# An antibody Fv against FabZ, mutant by mutant

Our target is FabZ from Flavobacteriaceae: MNVFTKKITDKDFIGKLIPQKAPFVMVDKLLHFEEKKVVAGLTISEENIFSQNNKFTAPGLIEHMAQTVALYTGYQFFLKEEKAPIGYIGAIKKAEIFELPLVGTELKTTATILHDIMGVTLVAIETECDGKIIAASEMKTVLAN

Here is our starting Fv, with each chain numbered sequentially: VH: QVQLQESGPGLVKPSETLSLTCTVSGFLVKGHAWHWVRQAPGKGLEWLGVIFFPFNLFYNTPFTSRLTISVDTSKNQFSLKLSSVTAADTAVYYCARIEEGAFKHWGQGTLVTVSS VL: EIVLTQSPDFQSVTPKEKVTITCRASQSGSKYLHWYQQKPDQSPKLLIKHASTLVSGIPSRFSGSGSGTDFTLTINSLEAEDAATYYCQQNKKVPRTFGQGTKLEIK

Backbone model:
Amino acid sequence: MNVFTKKITDKDFIGKLIPQKAPFVMVDKLLHFEEKKVVAGLTISEENIFSQNNKFTAPGLIEHMAQTVALYTGYQFFLKEEKAPIGYIGAIKKAEIFELPLVGTELKTTATILHDIMGVTLVAIETECDGKIIAASEMKTVLAN
Amino acid sequence: QVQLQESGPGLVKPSETLSLTCTVSGFLVKGHAWHWVRQAPGKGLEWLGVIFFPFNLFYNTPFTSRLTISVDTSKNQFSLKLSSVTAADTAVYYCARIEEGAFKHWGQGTLVTVSS
Amino acid sequence: EIVLTQSPDFQSVTPKEKVTITCRASQSGSKYLHWYQQKPDQSPKLLIKHASTLVSGIPSRFSGSGSGTDFTLTINSLEAEDAATYYCQQNKKVPRTFGQGTKLEIK
Repeated sequence: MNVFTKKITDKDFIGKLIPQKAPFVMVDKLLHFEEKKVVAGLTISEENIFSQNNKFTAPGLIEHMAQTVALYTGYQFFLKEEKAPIGYIGAIKKAEIFELPLVGTELKTTATILHDIMGVTLVAIETECDGKIIAASEMKTVLAN
Repeated sequence: QVQLQESGPGLVKPSETLSLTCTVSGFLVKGHAWHWVRQAPGKGLEWLGVIFFPFNLFYNTPFTSRLTISVDTSKNQFSLKLSSVTAADTAVYYCARIEEGAFKHWGQGTLVTVSS
Repeated sequence: EIVLTQSPDFQSVTPKEKVTITCRASQSGSKYLHWYQQKPDQSPKLLIKHASTLVSGIPSRFSGSGSGTDFTLTINSLEAEDAATYYCQQNKKVPRTFGQGTKLEIK
């Protein structure tokens, strides 16, 4: 069974999988997908609304991690050929920012589903830059509908 | 409304490649998912695979080495190729589209017989 | 892979009777289970989506119920035109899978 066969880098397609629209889109790649795991990417541009002084800001990293979770749900429902329900961040826990990445670098963010019960999902998230973990969090998300 | 129509040879020799085309009307093939399903005579429905054009495709496990699904956007068609066929591949072949989670749109089906 | 097992494989029924067909999934299908009717030499026709939602244009004598692993298609007051083969099908996971089918004949 081959649920995910190649990474997706088409920004227009990625944007359709999440509710955020330009200029608030903070994921541009789907690198891996499986039942309880997603890996997303972002190339940090100077023009990004969360780029300041040649660095990507802490609020930008938190939003990127949140959108990685949204991408998991969006792609999950895309594979079912169902309309994705509206999702909310119910809580952000254990948010740690170790380093702010430079403009021009690539983020790789892994979200792991710890629990998924009746539309409430607990997710552990780690963001890497150049093979180094620079941020981590846990998020609780809730699906409407 | 979306309409799907299978076409292709009704007879294929063993060891050759079965090739079918589905013509889509009333809807563009680009940016959507397209399925093939088959039904051997007197048997149940068997899902073969899907193309999420242009990014991803998924084949049912028994067919991963023999099945190719492709899209021709200029003709608004998608196609199936199944290589190295045997008599076990004799079936009615359907192209299909899922809408709101379920197979709502089906072609009329075309019988392909694998015989010498 | 989610395996779907229907029961019975075959049933001969009298018009106006209530008919019940079951579908058991090897893993939870949640609500992503659908029912189809197929008459000889025809394409499958969608009857019920998401376990219990009747598709527009389908007679109200058809209904669906269940969630998780146990699902039921019910035909209240069977009519002669309901003689067909019925399939359950899941879209929760790839690969998509169908039940083996239930053939209904009218006495």

Every structure and binding effect we discuss comes from prediction rather than measurement.

## Mutant 1

With heavy-chain Phe52→Trp and light-chain Val94→Leu in place, the target is predicted to be engaged better than by the starting design. The tryptophan keeps target Phe78 and Glu81 but loses Leu79. The longer leucine settles against target Met1 and Val3, which valine only grazes. That packing may help, though we cannot separate the two mutations. This becomes the parent sequence, our best so far and the one we build on.

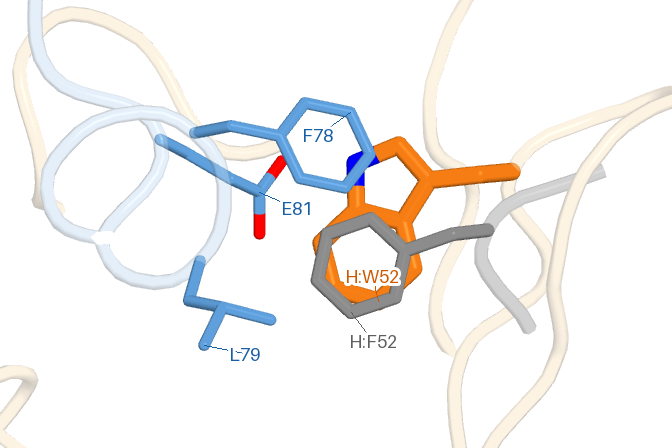
Heavy-chain Phe52→Trp, with the old side chain gray, the new one orange, and target Phe78, Leu79 and Glu81 blue. Throughout, dashed lines are the polar contacts of just the one model drawn; only those that persist from model to model count as bonds in the text.

## Mutant 2

For heavy-chain Trp52→Phe and Pro54→Asn, predicted affinity improves over the parent sequence. The restored phenylalanine regains target Leu79. Proline has no stable partner, whereas asparagine lies against target Phe13. Heavy-chain Phe53 also picks up Phe13 as Phe55 lets go, so removing proline may let this loop resettle. We keep both mutations.

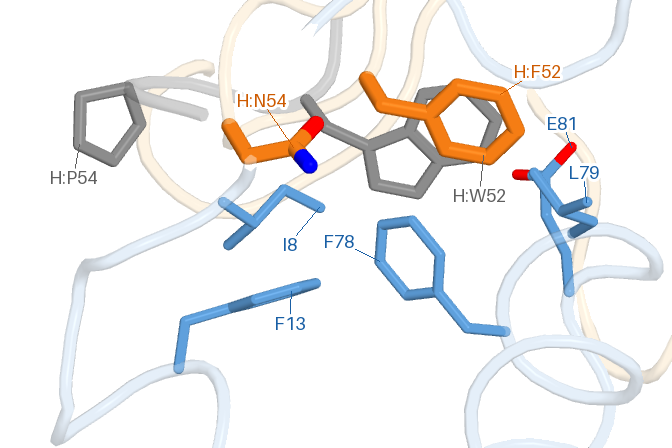
Heavy-chain Trp52→Phe and Pro54→Asn with target Phe13, Phe78, Leu79 and Glu81.

## Mutant 3

Carrying heavy-chain Asn54→Met and light-chain Leu94→Asp, the binder is impaired in modelled binding relative to the parent sequence. Methionine only brushes target Phe13, and aspartate gives up leucine's packing against target Met1 and Val3. A short, charged side chain probably suits those greasy neighbours poorly. We keep neither.

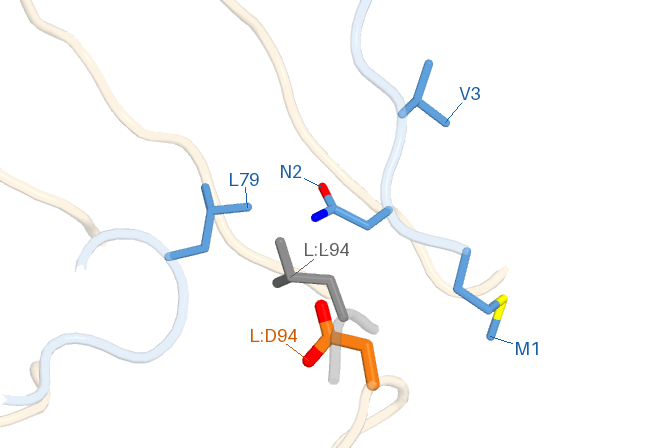
Light-chain Leu94→Asp with target Met1, Asn2, Val3 and Leu79.

## Mutant 4

The binder with heavy-chain Asn56→Glu and Leu57→Gln is expected to bind more avidly than the parent sequence. In that parent, Asn56 merely skims target Tyr75. Glutamate, one carbon longer, rests against the tyrosine and hydrogen-bonds to it. Position 57 goes from grazing target Thr5 to having no regular partner, so glutamate is the likelier contributor, though it is not tested alone. Both go forward.

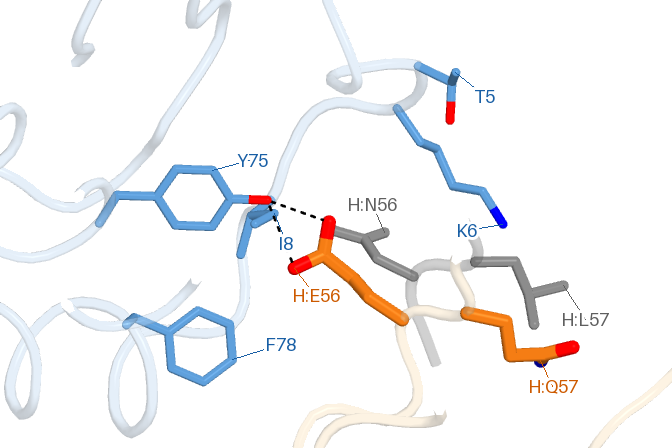
Heavy-chain Asn56→Glu and Leu57→Gln with target Thr5, Ile8 and Tyr75.

## Mutant 5

With heavy-chain Glu56→Asn and light-chain Leu94→Val in place, predicted engagement is worse than for the parent sequence. Asparagine loses the hydrogen bond to target Tyr75. Leu94 by now sits against target Leu79, while valine contacts Met1 and Val3 instead. Both side chains get shorter, so reach may matter at either position. The parent stays.

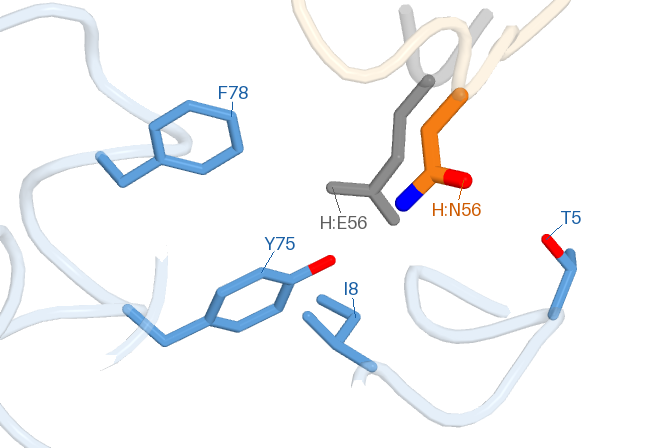
Heavy-chain Glu56→Asn with target Thr5, Ile8 and Tyr75.

## Mutant 6

For heavy-chain Gly101→Arg and light-chain Leu94→Tyr, computed affinity falls far below that of the parent sequence. Arginine preserves the backbone hydrogen bond to target Glu81 and adds a salt bridge to Glu82, but it also brings its positive charge close to target Lys80. Tyrosine scarcely contacts target Leu79, and the whole binder shifts. Repulsion and extra bulk are both plausible causes, and we drop the pair.

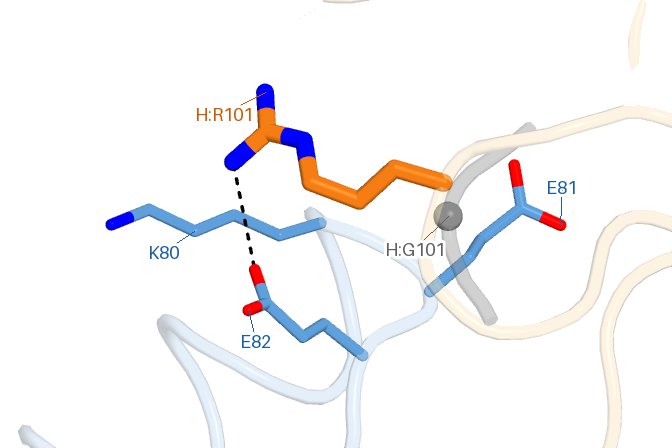
Heavy-chain Gly101→Arg with target Lys80, Glu81 and Glu82.

## Mutant 7

Carrying heavy-chain Ala33→Pro, His35→Asn and Ile98→His plus light-chain Arg96→Tyr, the binder is severely impaired in predicted binding. Consider how the parent sequence surrounds target Glu81: His35 offers a hydrogen bond, Ile98 packing and Arg96 a salt bridge, with Ala33 nearby. The mutant cannot be placed reliably, so we can only infer that dismantling this pocket is costly. We set it aside.

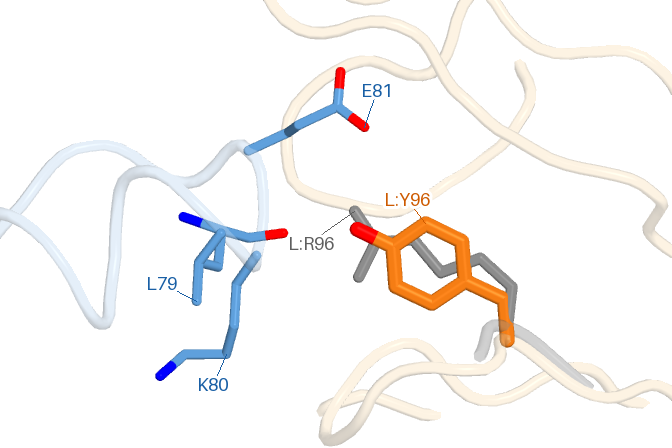
Light-chain Arg96→Tyr, overlaid on the parent's pose, with target Leu79, Lys80 and Glu81.

## Mutant 8

The binder with heavy-chain Phe52→Val and Phe58→Tyr is expected to bind less avidly than the parent sequence. The small valine keeps target Phe78 but loses Leu79 and Glu81. Tyrosine gains a hydrogen bond to target Tyr75 while heavy-chain Glu56 loses its own, so this looks like an exchange with little net benefit. Both phenylalanines stay.

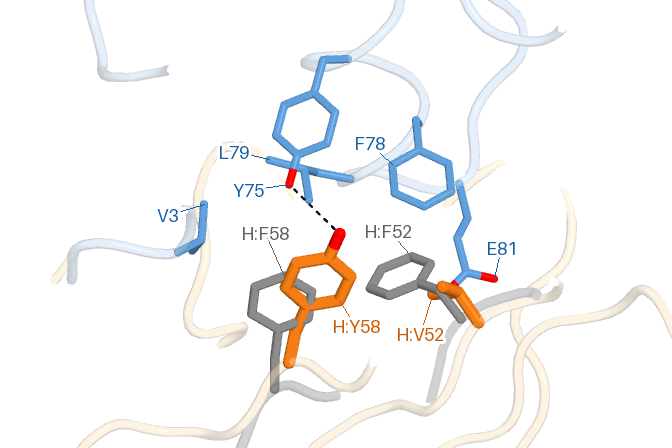
Heavy-chain Phe52→Val and Phe58→Tyr with target Tyr75, Phe78, Leu79 and Glu81.

## Mutant 9

With heavy-chain Val50→Arg and Glu56→Val in place, modelled engagement is far worse than for the parent sequence. Arginine forms a salt bridge with target Glu81, which Val50 hardly reaches, but heavy-chain Phe52 loses both that residue and Leu79. Val56 trades target Tyr75 for Phe78. Perhaps the arginine crowds a glutamate that is already well served. Neither goes forward.

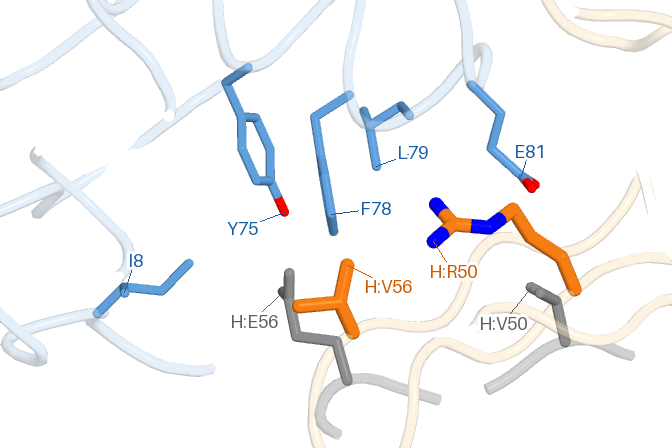
Heavy-chain Val50→Arg and Glu56→Val with target Tyr75, Phe78, Leu79 and Glu81.

## Mutant 10

For heavy-chain Glu56→Trp and Gly101→Tyr, predicted affinity is greatly diminished versus the parent sequence, which we retain. Large rings replace the partner of target Tyr75 and the glycine whose backbone bonds to target Glu81. They may simply not fit, but we have no trustworthy geometry to check that.

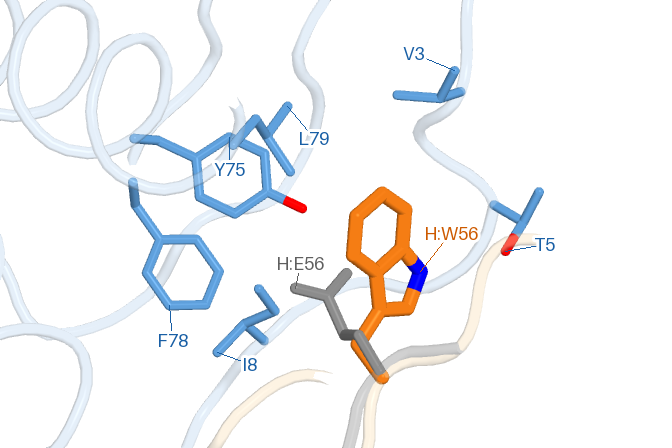
Heavy-chain Glu56→Trp, superimposed on the parent's pose, with target Ile8, Tyr75 and Phe78.

## Mutant 11

Carrying heavy-chain Phe52→Asp with light-chain Tyr32→Asp, Leu94→Tyr and Arg96→Lys, the binder is heavily impaired in computed binding. In the parent sequence, these four together grip the target from Leu79 to Glu82. Two rings now become acids near target glutamates, which could cost packing and add repulsion. The mutant's placement is too uncertain to confirm this, and we discard it.

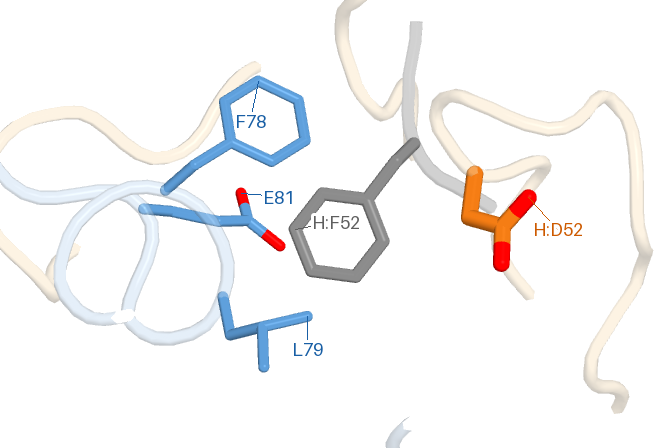
Heavy-chain Phe52→Asp with target Phe78, Leu79 and Glu81.

## Mutant 12

The binder with heavy-chain Glu56→Ile and light-chain Asn91→Arg is predicted to bind much less avidly than the parent sequence. Isoleucine leaves target Tyr75 for Ile8 and Phe13. Arginine keeps the hydrogen bond to the backbone of target Lys80 and adds a salt bridge to Glu82, yet heavy-chain Gly101 loses its backbone bond to Glu81. Apparently the gains do not cover the losses, and the parent stands.

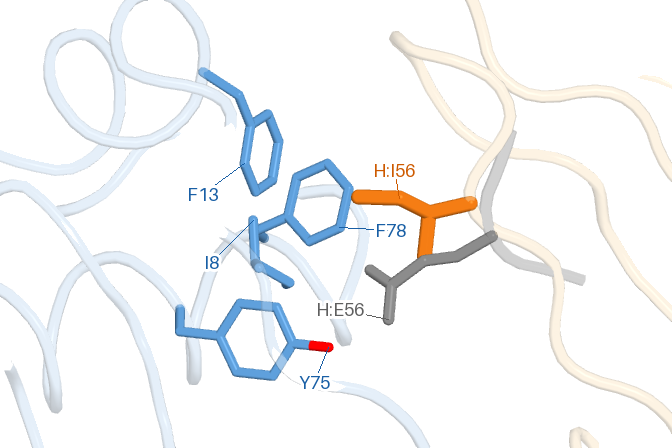
Heavy-chain Glu56→Ile with target Ile8, Phe13 and Tyr75.

## Mutant 13

With heavy-chain Glu100→Tyr and light-chain Tyr32→Phe in place, the target is predicted to be engaged less well than by the parent sequence. Glu100 only skirts target Glu81 and Glu82, while its replacement leans on Lys83. Phe32 lacks the hydroxyl but still lies against target Lys80 and Glu82. These contacts do not explain the decline. We keep neither mutation.

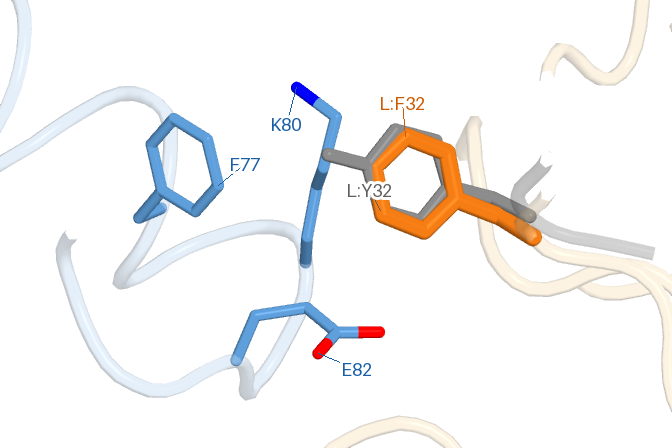
Light-chain Tyr32→Phe with target Phe77, Lys80 and Glu82.

## Mutant 14

For heavy-chain Asn54→Met and light-chain Asn91→Trp, modelled affinity drops sharply. In the parent sequence, Asn54 sits against target Phe13 and Phe78, and Asn91 hydrogen-bonds to the backbone of target Lys80. Compact polar residues may fit these spots better, but no dependable pose emerges to tell us. Both asparagines stay.

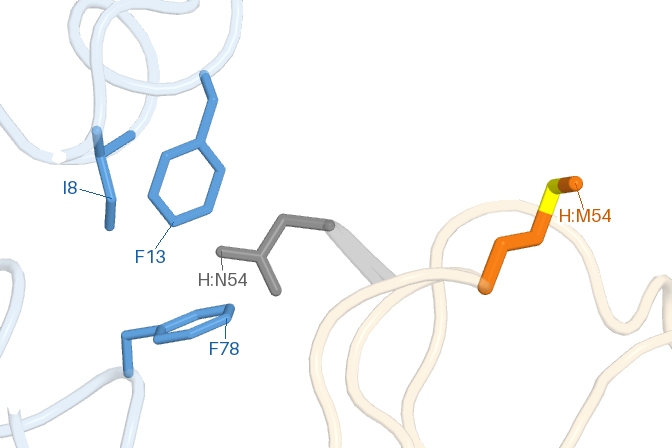
Heavy-chain Asn54→Met, laid over the parent's pose, with target Ile8, Phe13 and Phe78.

## Mutant 15

Carrying heavy-chain Phe53→Gln, Phe55→Gly and Glu100→Gln plus light-chain Gly29→Ile, the binder is improved in predicted binding over the parent sequence. Gln53 keeps target Phe78 but loses Phe13, and positions 55 and 29 make no lasting contact before or after. Gln100 still only grazes target Glu81 and Glu82. Removing a negative charge there might help, but tyrosine also removes it in mutant 13, so the gain remains unexplained. We keep all four.

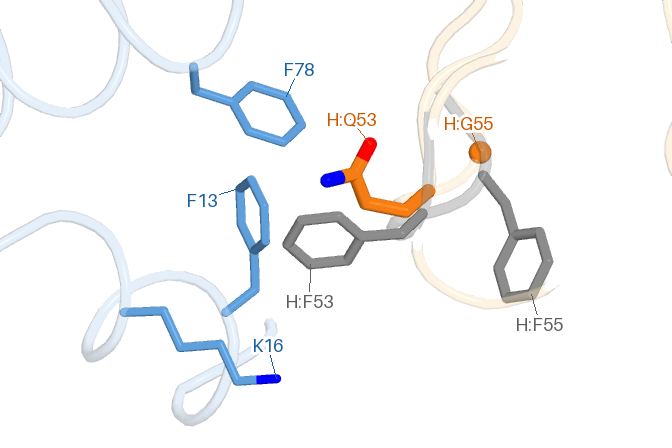
Heavy-chain Phe53→Gln and Phe55→Gly with target Phe13, Lys16 and Phe78.

## What the predictions favor

Mutant 15 is our best overall, with far better predicted binding than the start: VH: QVQLQESGPGLVKPSETLSLTCTVSGFLVKGHAWHWVRQAPGKGLEWLGVIFQNGEQFYNTPFTSRLTISVDTSKNQFSLKLSSVTAADTAVYYCARIEQGAFKHWGQGTLVTVSS VL: EIVLTQSPDFQSVTPKEKVTITCRASQSISKYLHWYQQKPDQSPKLLIKHASTLVSGIPSRFSGSGSGTDFTLTINSLEAEDAATYYCQQNKKLPRTFGQGTKLEIK

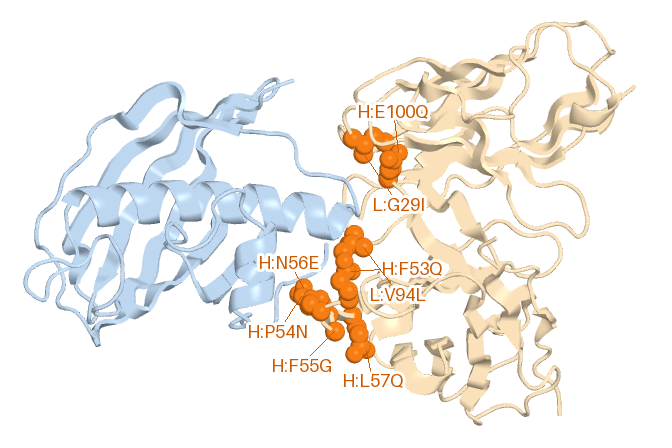
The final complex, with the target pale blue, the binder pale orange, and side chains that differ from the start as orange spheres.

So what does FabZ want from a binder? The predictions favor a close fit around target residues 78 to 82, where a helix gives way to a loop. Target Glu81 takes a hydrogen bond from heavy-chain His35, a salt bridge from light-chain Arg96 and a backbone bond from the tiny heavy-chain Gly101. Beside it, light-chain Tyr32 lays a ring against target Lys80 and Glu82, and the compact light-chain Asn91 bonds to the backbone.

Target Leu79 is best served by hydrophobic partners: heavy-chain Phe52 and Phe58, and light-chain Leu94. The models also favor asparagine at heavy-chain 54, against target Phe13 and Phe78, and glutamate at 56, reaching Tyr75.

Because our mutations come in groups, the warnings apply to combinations. The predictions disfavor those that replace heavy-chain Glu56, dismantle the pocket around target Glu81, or put bulky side chains at heavy-chain 50 or 101 or light-chain 91, even when a new salt bridge forms.